Nanobody variants against fructose-bisphosphate aldolase

The target is fructose-bisphosphate aldolase from leotiomyceta.

Target sequence: MSYNVYLIMSTGMPRDHHALFVETNPATGSGHIYQVTGNIQNGMVFEDKPGEPPDQQPTFHGKTLLGSVRGDYEKAFKDVCLGTEPPKKQFDGPRRLYPTDPIRRCQEWTAEAIRALSSAGILL

Starting nanobody, numbered sequentially along the chain: EVQLVESGGGVVQPGGSLRLSCAASGFTEDALFMYWYRQAAGIERELIASINLGGHTIYVDSVKGRFTISRDNSENTMYLQMNSLRAEDTGLYYCARFYVTSGGYWTIDFYWGQGTLVTVSS

Here is the predicted structure of the unmutated complex.
């Protein structure tokens, strides 16, 4: 048994929000979401939750098939996501706290998570 | 400068075969995922096949058993072997590649080729 994994793009500021979606119910299009939420004034946090079909959400911009996971994917997938540090607080009001570092938001976290999941053999 | 170039399209009778190629240049890393899409006239592009870095493949039902995706990393080329072609396979075939690269932080990059035309007609 395997489930398709998608990159989900939705409305965000200043760029689209990215999330990982494992489609565990292909008949309905529902599944499980893995993402970081929040902002870089306060720091972002990891979130995983059940999800309705992404293309039925009002903020949806698109989805891209990445690959698949085996049916027993849940613990290993989540462990890798948890091992990918969420973006930290990078601003104090208008001031950058780390002015020599590139800004890191949800898209950067998502790219790192995809690379890690692929390297671990979890995302096929 | 990065480039994806499809080739191998043409006109073939039903039941025939074609082999499409997608050559890549200018990339410094291997793609995590590679794809073939097709687009019939008046229809949105549809995914038909994908292959990951390790060779794991996914096919849509309409092409399973007839099409085979493969990749040759040493030649930086992906292939689509199409057998038992049908009229509904007619369309413009695009390759695409999905990269996760580091230039300070990890980034996601998705690239498309220009397309190669496949026509299946009696």
């Amino acid at each position: 048994m395997s489930y398709n994994v998608y990159l989900i793009m939705s409305t965000g500021m200043p760029r689209d929000h990215h999330a990982l979606f494992v489609e565990t119910n292909p008949a309905t299009g529902s599944g499980h979401i893995y993402q970081v939420t929040g902002n870089i004034q306060n720091g972002m946090v990891f979130e995983d939750k059940p999800g309705e079909p992404p293309d039925q959400q009002p903020t949806f911009h698109g989805k891209t098939l990445l690959g698949s996971v085996r049916g027993d994917y849940e613990k290993a997938f989540k462990d890798v996501c948890l091992g990918t540090e969420p973006p930290k607080k990078q601003f104090d009001g208008p001031r950058r706290l780390y002015p020599t570092d590139p800004i890191r938001r949800c898209q950067e976290w998502t790219a790192e998570a995809i690379r890690a999941l692929s390297s671990a053999g979890i995302l096929l | 400068e990065v480039q994806l170039v499809e080739s191998g399209g043409g006109v073939v009778q039903p039941g025939g075969s074609l082999r499409l190629s997608c050559a890549a240049s200018g990339f410094t890393e291997d793609a995590l995922f590679m794809y073939w899409y097709r687009q019939a006239a008046g229809i949105e592009r549809e995914l038909i096949a994908s292959i990951n870095l390790g060779g794991h493949t996914i096919y849509v039902d309409s092409v399973k058993g007839r099409f085979t995706i493969s990749r040759d990393n040493s030649e930086n080329t992906m292939y689509l072997q199409m057998n038992s072609l049908r009229a509904e396979d007619t369309g413009l075939y695009y390759c695409a590649r999905f990269y996760v690269t580091s230039g300070g932080y990890w980034t996601i990059d998705f690239y498309w080729g220009q397309g190669t035309l496949v026509t299946v007609s009696s």

Every structure and outcome here comes from computer prediction, and none is confirmed by experiment.

1. Q: Binder Y35, in CDR1, rests against target L65 and hydrogen-bonds to its backbone. Is predicted binding weaker or stronger with Y35V? A: Much weaker. The variant has no reliable placement on the target, probably because valine is too short to reach L65 and cannot make the hydrogen bond. The start remains the parent sequence, the best design so far, on which each trial builds.

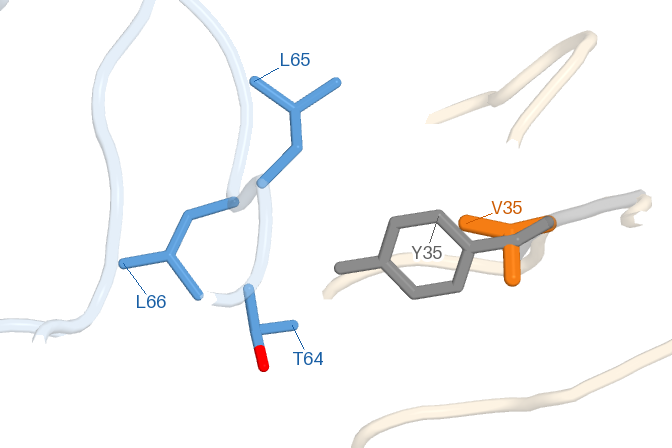
Y35V overlaid on the parent pose near target T64, L65 and L66, with the old side chain gray, the new one orange and target residues blue. Throughout, dashed lines are the polar contacts of just the one model drawn; the discussion ignores those that don't recur across predictions.

2. Q: Binder T107, in CDR3, only grazes target A111. Could you tell me whether T107L loses or gains affinity relative to the parent sequence? A: It loses a great deal of predicted affinity and is dropped. No dependable complex emerges. So slight a contact hardly explains this, though threonine may help shape the loop.

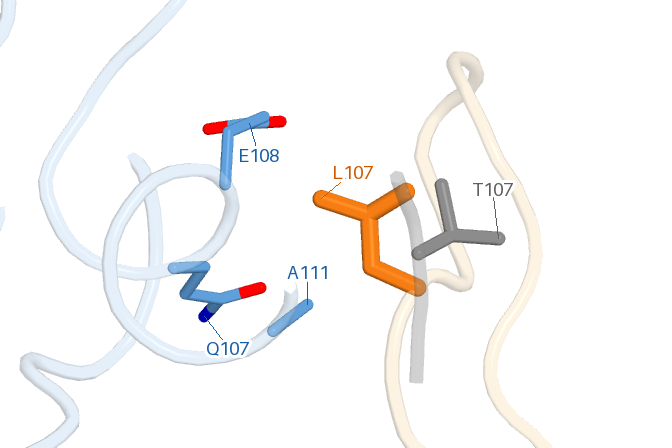
T107L beside target Q107, E108 and A111.

3. Q: Binder F33 touches target L66 and L123, while binder F98 touches target L7, L66 and I114. Does F33E+F98W tend to improve or spoil binding? A: It is predicted to spoil it badly, and neither change is kept. The binder's placement becomes uncertain. A charge among leucines or an oversized ring could each be responsible.

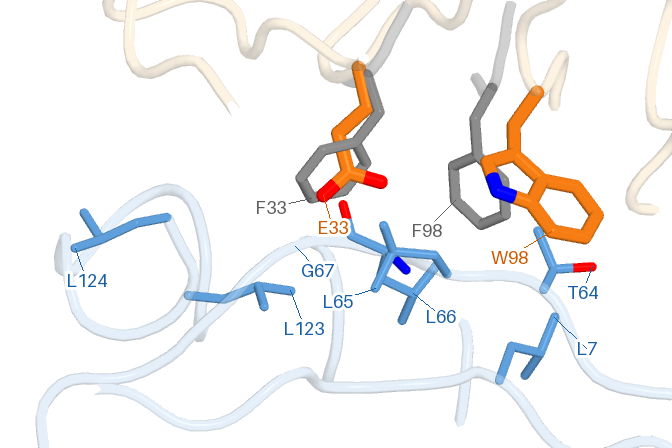
F33E+F98W overlaid on the parent pose near target L7, L66, L123 and L124.

4. Q: Binder V100, in CDR3, lies against A111, I114 and R115 on a target helix. Weaker or stronger: the binder with V100Y? A: Weaker in the prediction, so valine stays. No clear binding arrangement appears, which suggests that tyrosine is hard to accommodate against this helix.

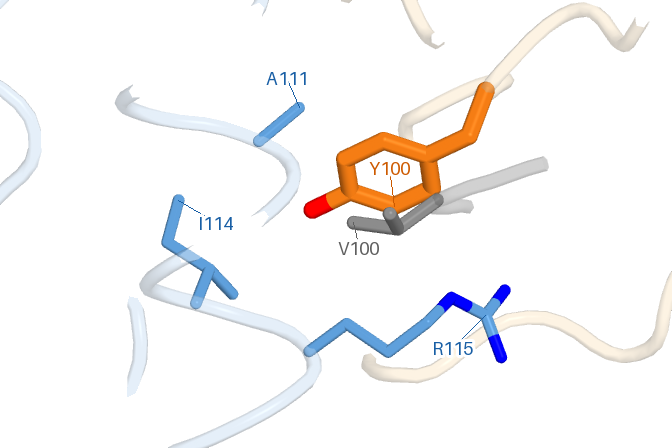
V100Y beside target A111, I114 and R115.

5. Q: Binder S102, in CDR3, has no lasting contact with the target. Does S102K lose or gain affinity? A: It gains predicted affinity and becomes the parent sequence. The lysine makes no consistent contact either, but binder Y105 now reaches target I103. The benefit may be indirect, through the way the loop sits.

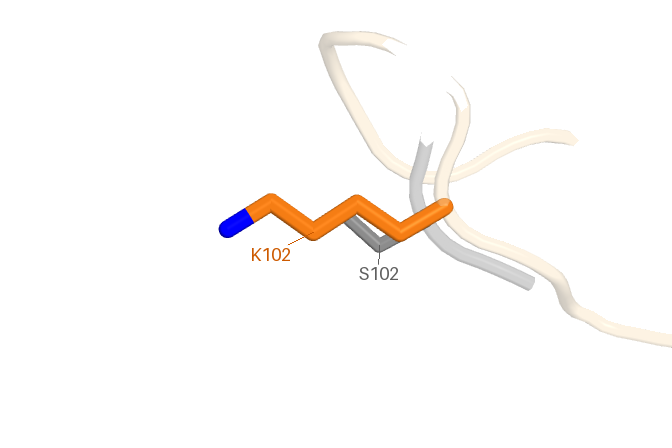
S102K, with no target residue near enough to draw.

6. Q: In this parent sequence, binder V100 touches target A111 and R115. Would V100F improve or spoil modelled binding? A: It seems to do neither, and valine stays. The ring picks up target I114 as binder F98 loses it, perhaps an even trade. Binder E29 gains a salt bridge to target R115, and binder L32 and F33 add contacts, without net benefit. Since phenylalanine is tolerated, tyrosine's problem may be its hydroxyl, although the parent sequences differ.

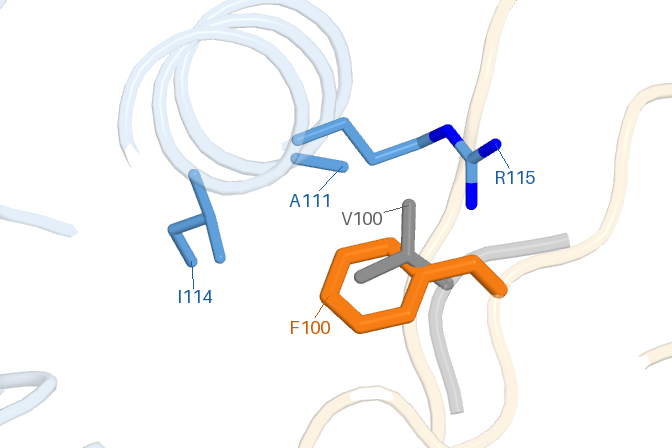
V100F beside target A111, I114 and R115.

7. Q: Binder Y105, in CDR3, lies across target P102, I103, R104 and E108. Weaker or stronger: the binder with Y105G? A: Neither, as predicted binding is about the same, and tyrosine stays. Glycine only brushes target P102, and binder W106 loses target A111. The ring's contacts apparently contribute less than their extent suggests.

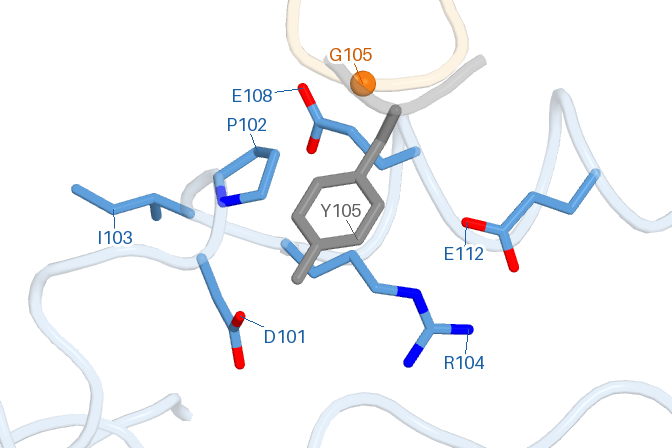
Y105G beside target P102, I103, R104 and E108.

8. Q: Binder F33, in CDR1, sits against target L66 and L123. Can you say whether F33H loses or gains affinity? A: Computed affinity falls sharply, and the change is dropped. Histidine hydrogen-bonds to target S118 and the L66 backbone, and touches L123 and L124. Other contacts form too, but binder Y35, F98 and V100 lose their packing against target L65, L7 and A111, respectively. New polar bonds probably cannot repay the disturbed hydrophobic fit.

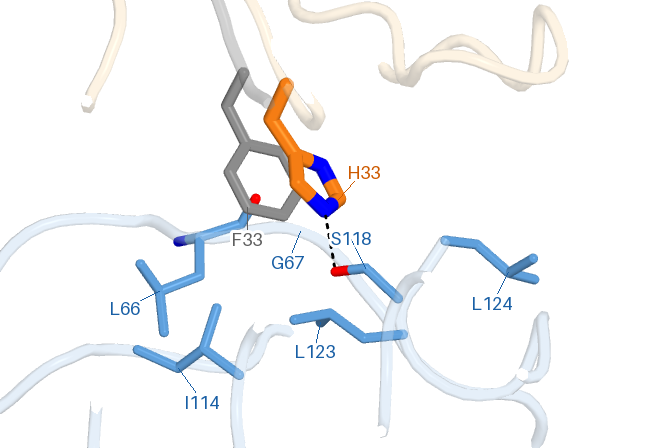
F33H beside target L66, S118, L123 and L124.

9. Q: Binder Y35 holds target L65 through packing and a backbone hydrogen bond. Is Y35R expected to improve or spoil binding? A: To spoil it severely, so tyrosine stays. The binder finds no convincing position. A flexible, charged side chain is probably a poor substitute for a ring beside leucine.

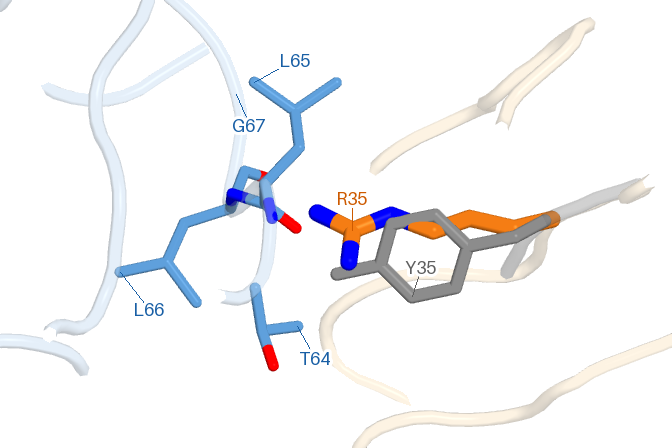
Y35R overlaid on the parent pose near target T64, L65, L66 and G67.

10. Q: Binder Y35 bonds to the target L65 backbone, and binder Y105 covers target P102 to R104 and E108. Weaker or stronger: the binder with Y35F+Y105R? A: Much weaker by prediction, and neither change is kept. F35 still touches L65 but lacks the hydrogen bond. R105 forms a salt bridge with target E108, yet lies near the like charge of target R15. Either the missing hydroxyl or the repulsion could account for the loss.

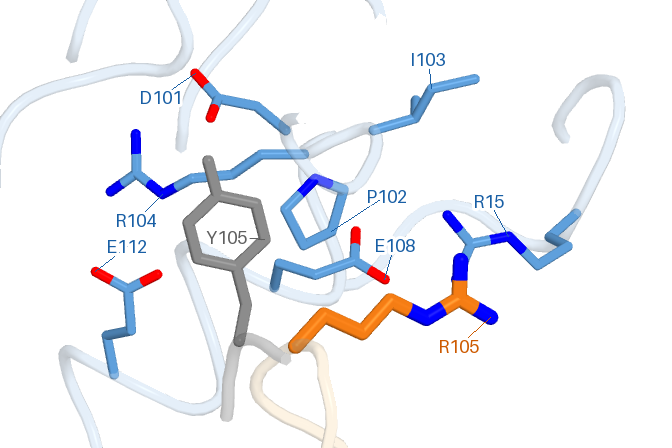
Y105R beside target R15, P102, R104 and E108.

11. Q: In CDR2, binder S50 skims target L65, and binder I58 rests on target L65 and G67. Does S50V+I58D lose or gain affinity? A: It loses heavily in predicted affinity and is set aside. The modelled complex is unreliable. Aspartate against a hydrophobic strand is a plausible cause, but crowding by valine cannot be excluded.

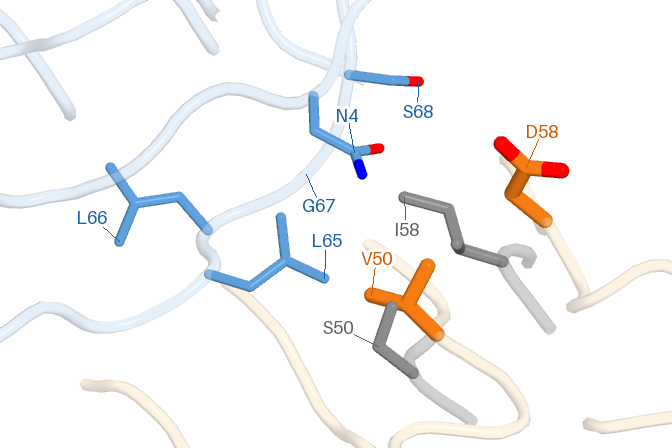
S50V+I58D beside target N4, L65, G67 and S68.

12. Q: Binder F33 contacts target L66 and L123. Could you let me know whether F33L tends to improve or spoil binding? A: It greatly improves predicted binding and joins S102K in the parent sequence. Leucine keeps L66 and gives up L123. Binder F98 gains target T64, while binder L32 leaves target S118. A smaller side chain that is still hydrophobic may let the binder settle better against the strand.

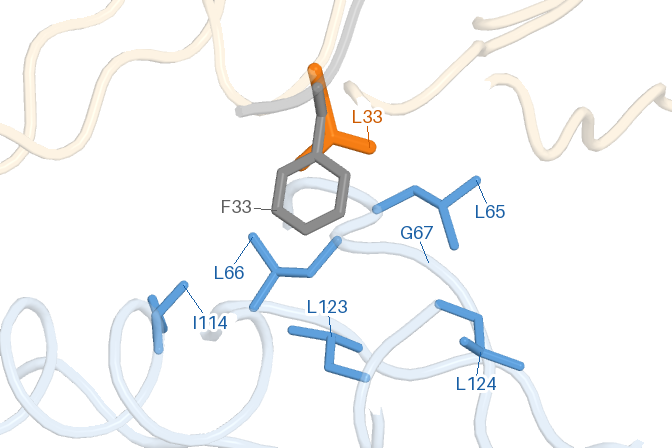
F33L beside target L66, I114, L123 and L124.

13. Q: Binder V100 now touches only target A111. Weaker or stronger: the binder with V100R? A: Much weaker, as modelled, so valine stays. No trustworthy pose results. Arginine would bring a long, positive side chain to a largely nonpolar spot near target R115, which may repel it.

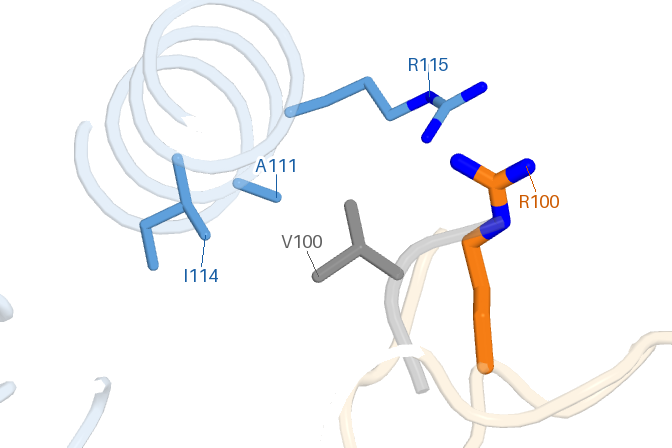
V100R overlaid on the parent pose near target A111, I114 and R115.

14. Q: Binder L33 leans on target L66, while binder G103, in CDR3, has no persistent target contact. Does L33I+G103R lose or gain affinity? A: It gains predicted affinity, and both changes enter the parent sequence. I33 keeps L66, R103 finds no steady partner, and binder H56 gains a hydrogen bond to target S68. Isoleucine's shape or an altered loop might help, but the trial cannot separate them.

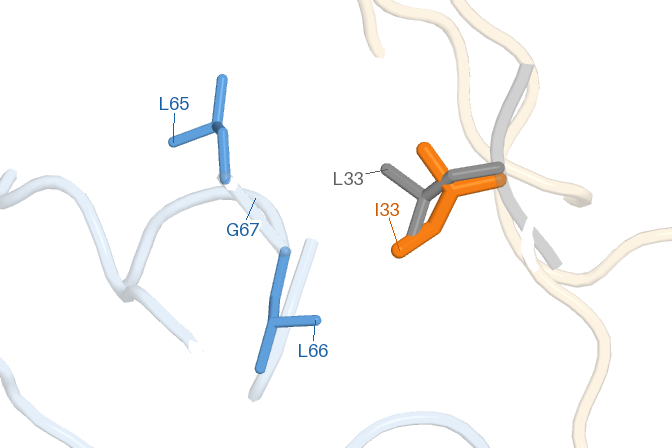
L33I beside target L65, L66 and G67.

15. Q: Binder N52, in CDR2, sits against target L124. Is N52S expected to improve or spoil binding? A: To spoil it greatly, so asparagine stays. The shorter serine scarcely reaches L124, suggesting that this contact at the end of the target chain matters.

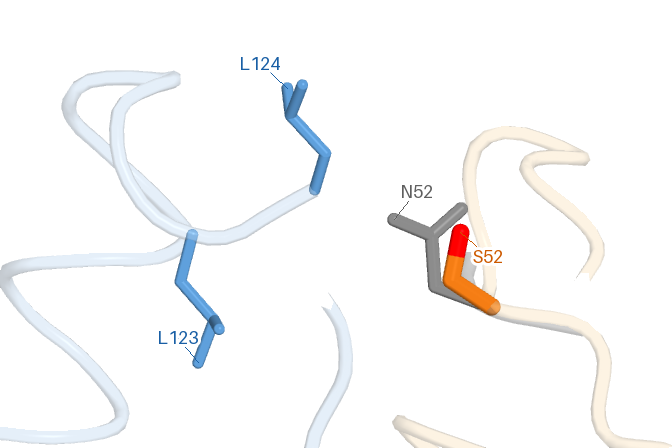
N52S beside target L123 and L124.

16. Q: Binder F98 contacts target L7, T64, L66 and I114, and binder V100 meets target A111. Weaker or stronger: the binder with F98L+V100N? A: Much weaker in the prediction, and the pair is dropped. L98 only grazes target T64 and L66, and N100 hardly reaches target R115. Lost hydrophobic packing is the likely cause, though each change's share is unknown.

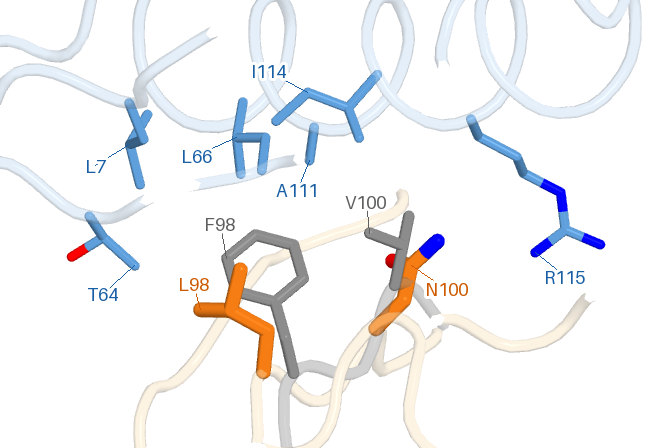
F98L+V100N beside target L7, T64, L66, A111, I114 and R115.

The best design overall comes from trial 14 and carries F33I+S102K+G103R relative to the start. Its predicted binding is far better, and its interface is modelled with confidence.

Final sequence: EVQLVESGGGVVQPGGSLRLSCAASGFTEDALIMYWYRQAAGIERELIASINLGGHTIYVDSVKGRFTISRDNSENTMYLQMNSLRAEDTGLYYCARFYVTKRGYWTIDFYWGQGTLVTVSS

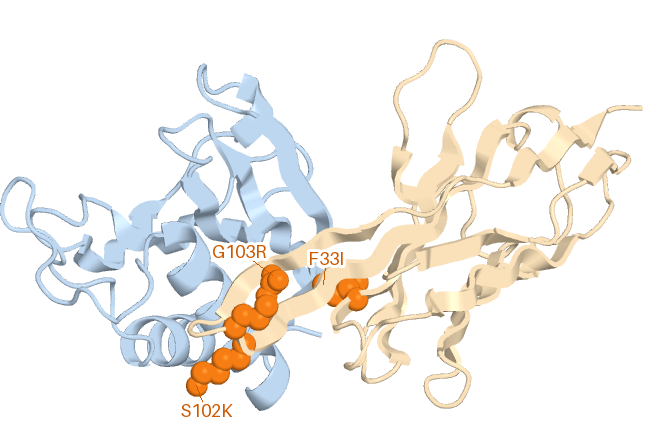
The final complex, with the target pale blue, the binder pale orange and side chains that differ from the start as orange spheres.

The predictions favor a binder that covers the target strand around L65 and L66 with hydrophobic side chains. On the binder, that means leucine or isoleucine at 33, tyrosine at 35 with its bond to the target backbone, and phenylalanine at 98, supported by L47 and I58. The evidence for F98 and I58 comes from contacts and paired changes, and L47 is untested. Binder N52 is worth keeping against target L124, alongside binder H56, which also bonds to target S68.

Against the target helix around A111, the predictions favor valine or phenylalanine at binder position 100, with binder W106 and I108 adding contacts. Binder Y105 can lose its ring at little predicted cost, and lysine at 102 appears to help indirectly.

Changes to avoid in the binder are histidine at 33, valine or arginine at 35, serine at 52, tyrosine or arginine at 100, and leucine at 107. Acidic residues facing the target's leucines also look unfavorable, though they appear only in paired changes.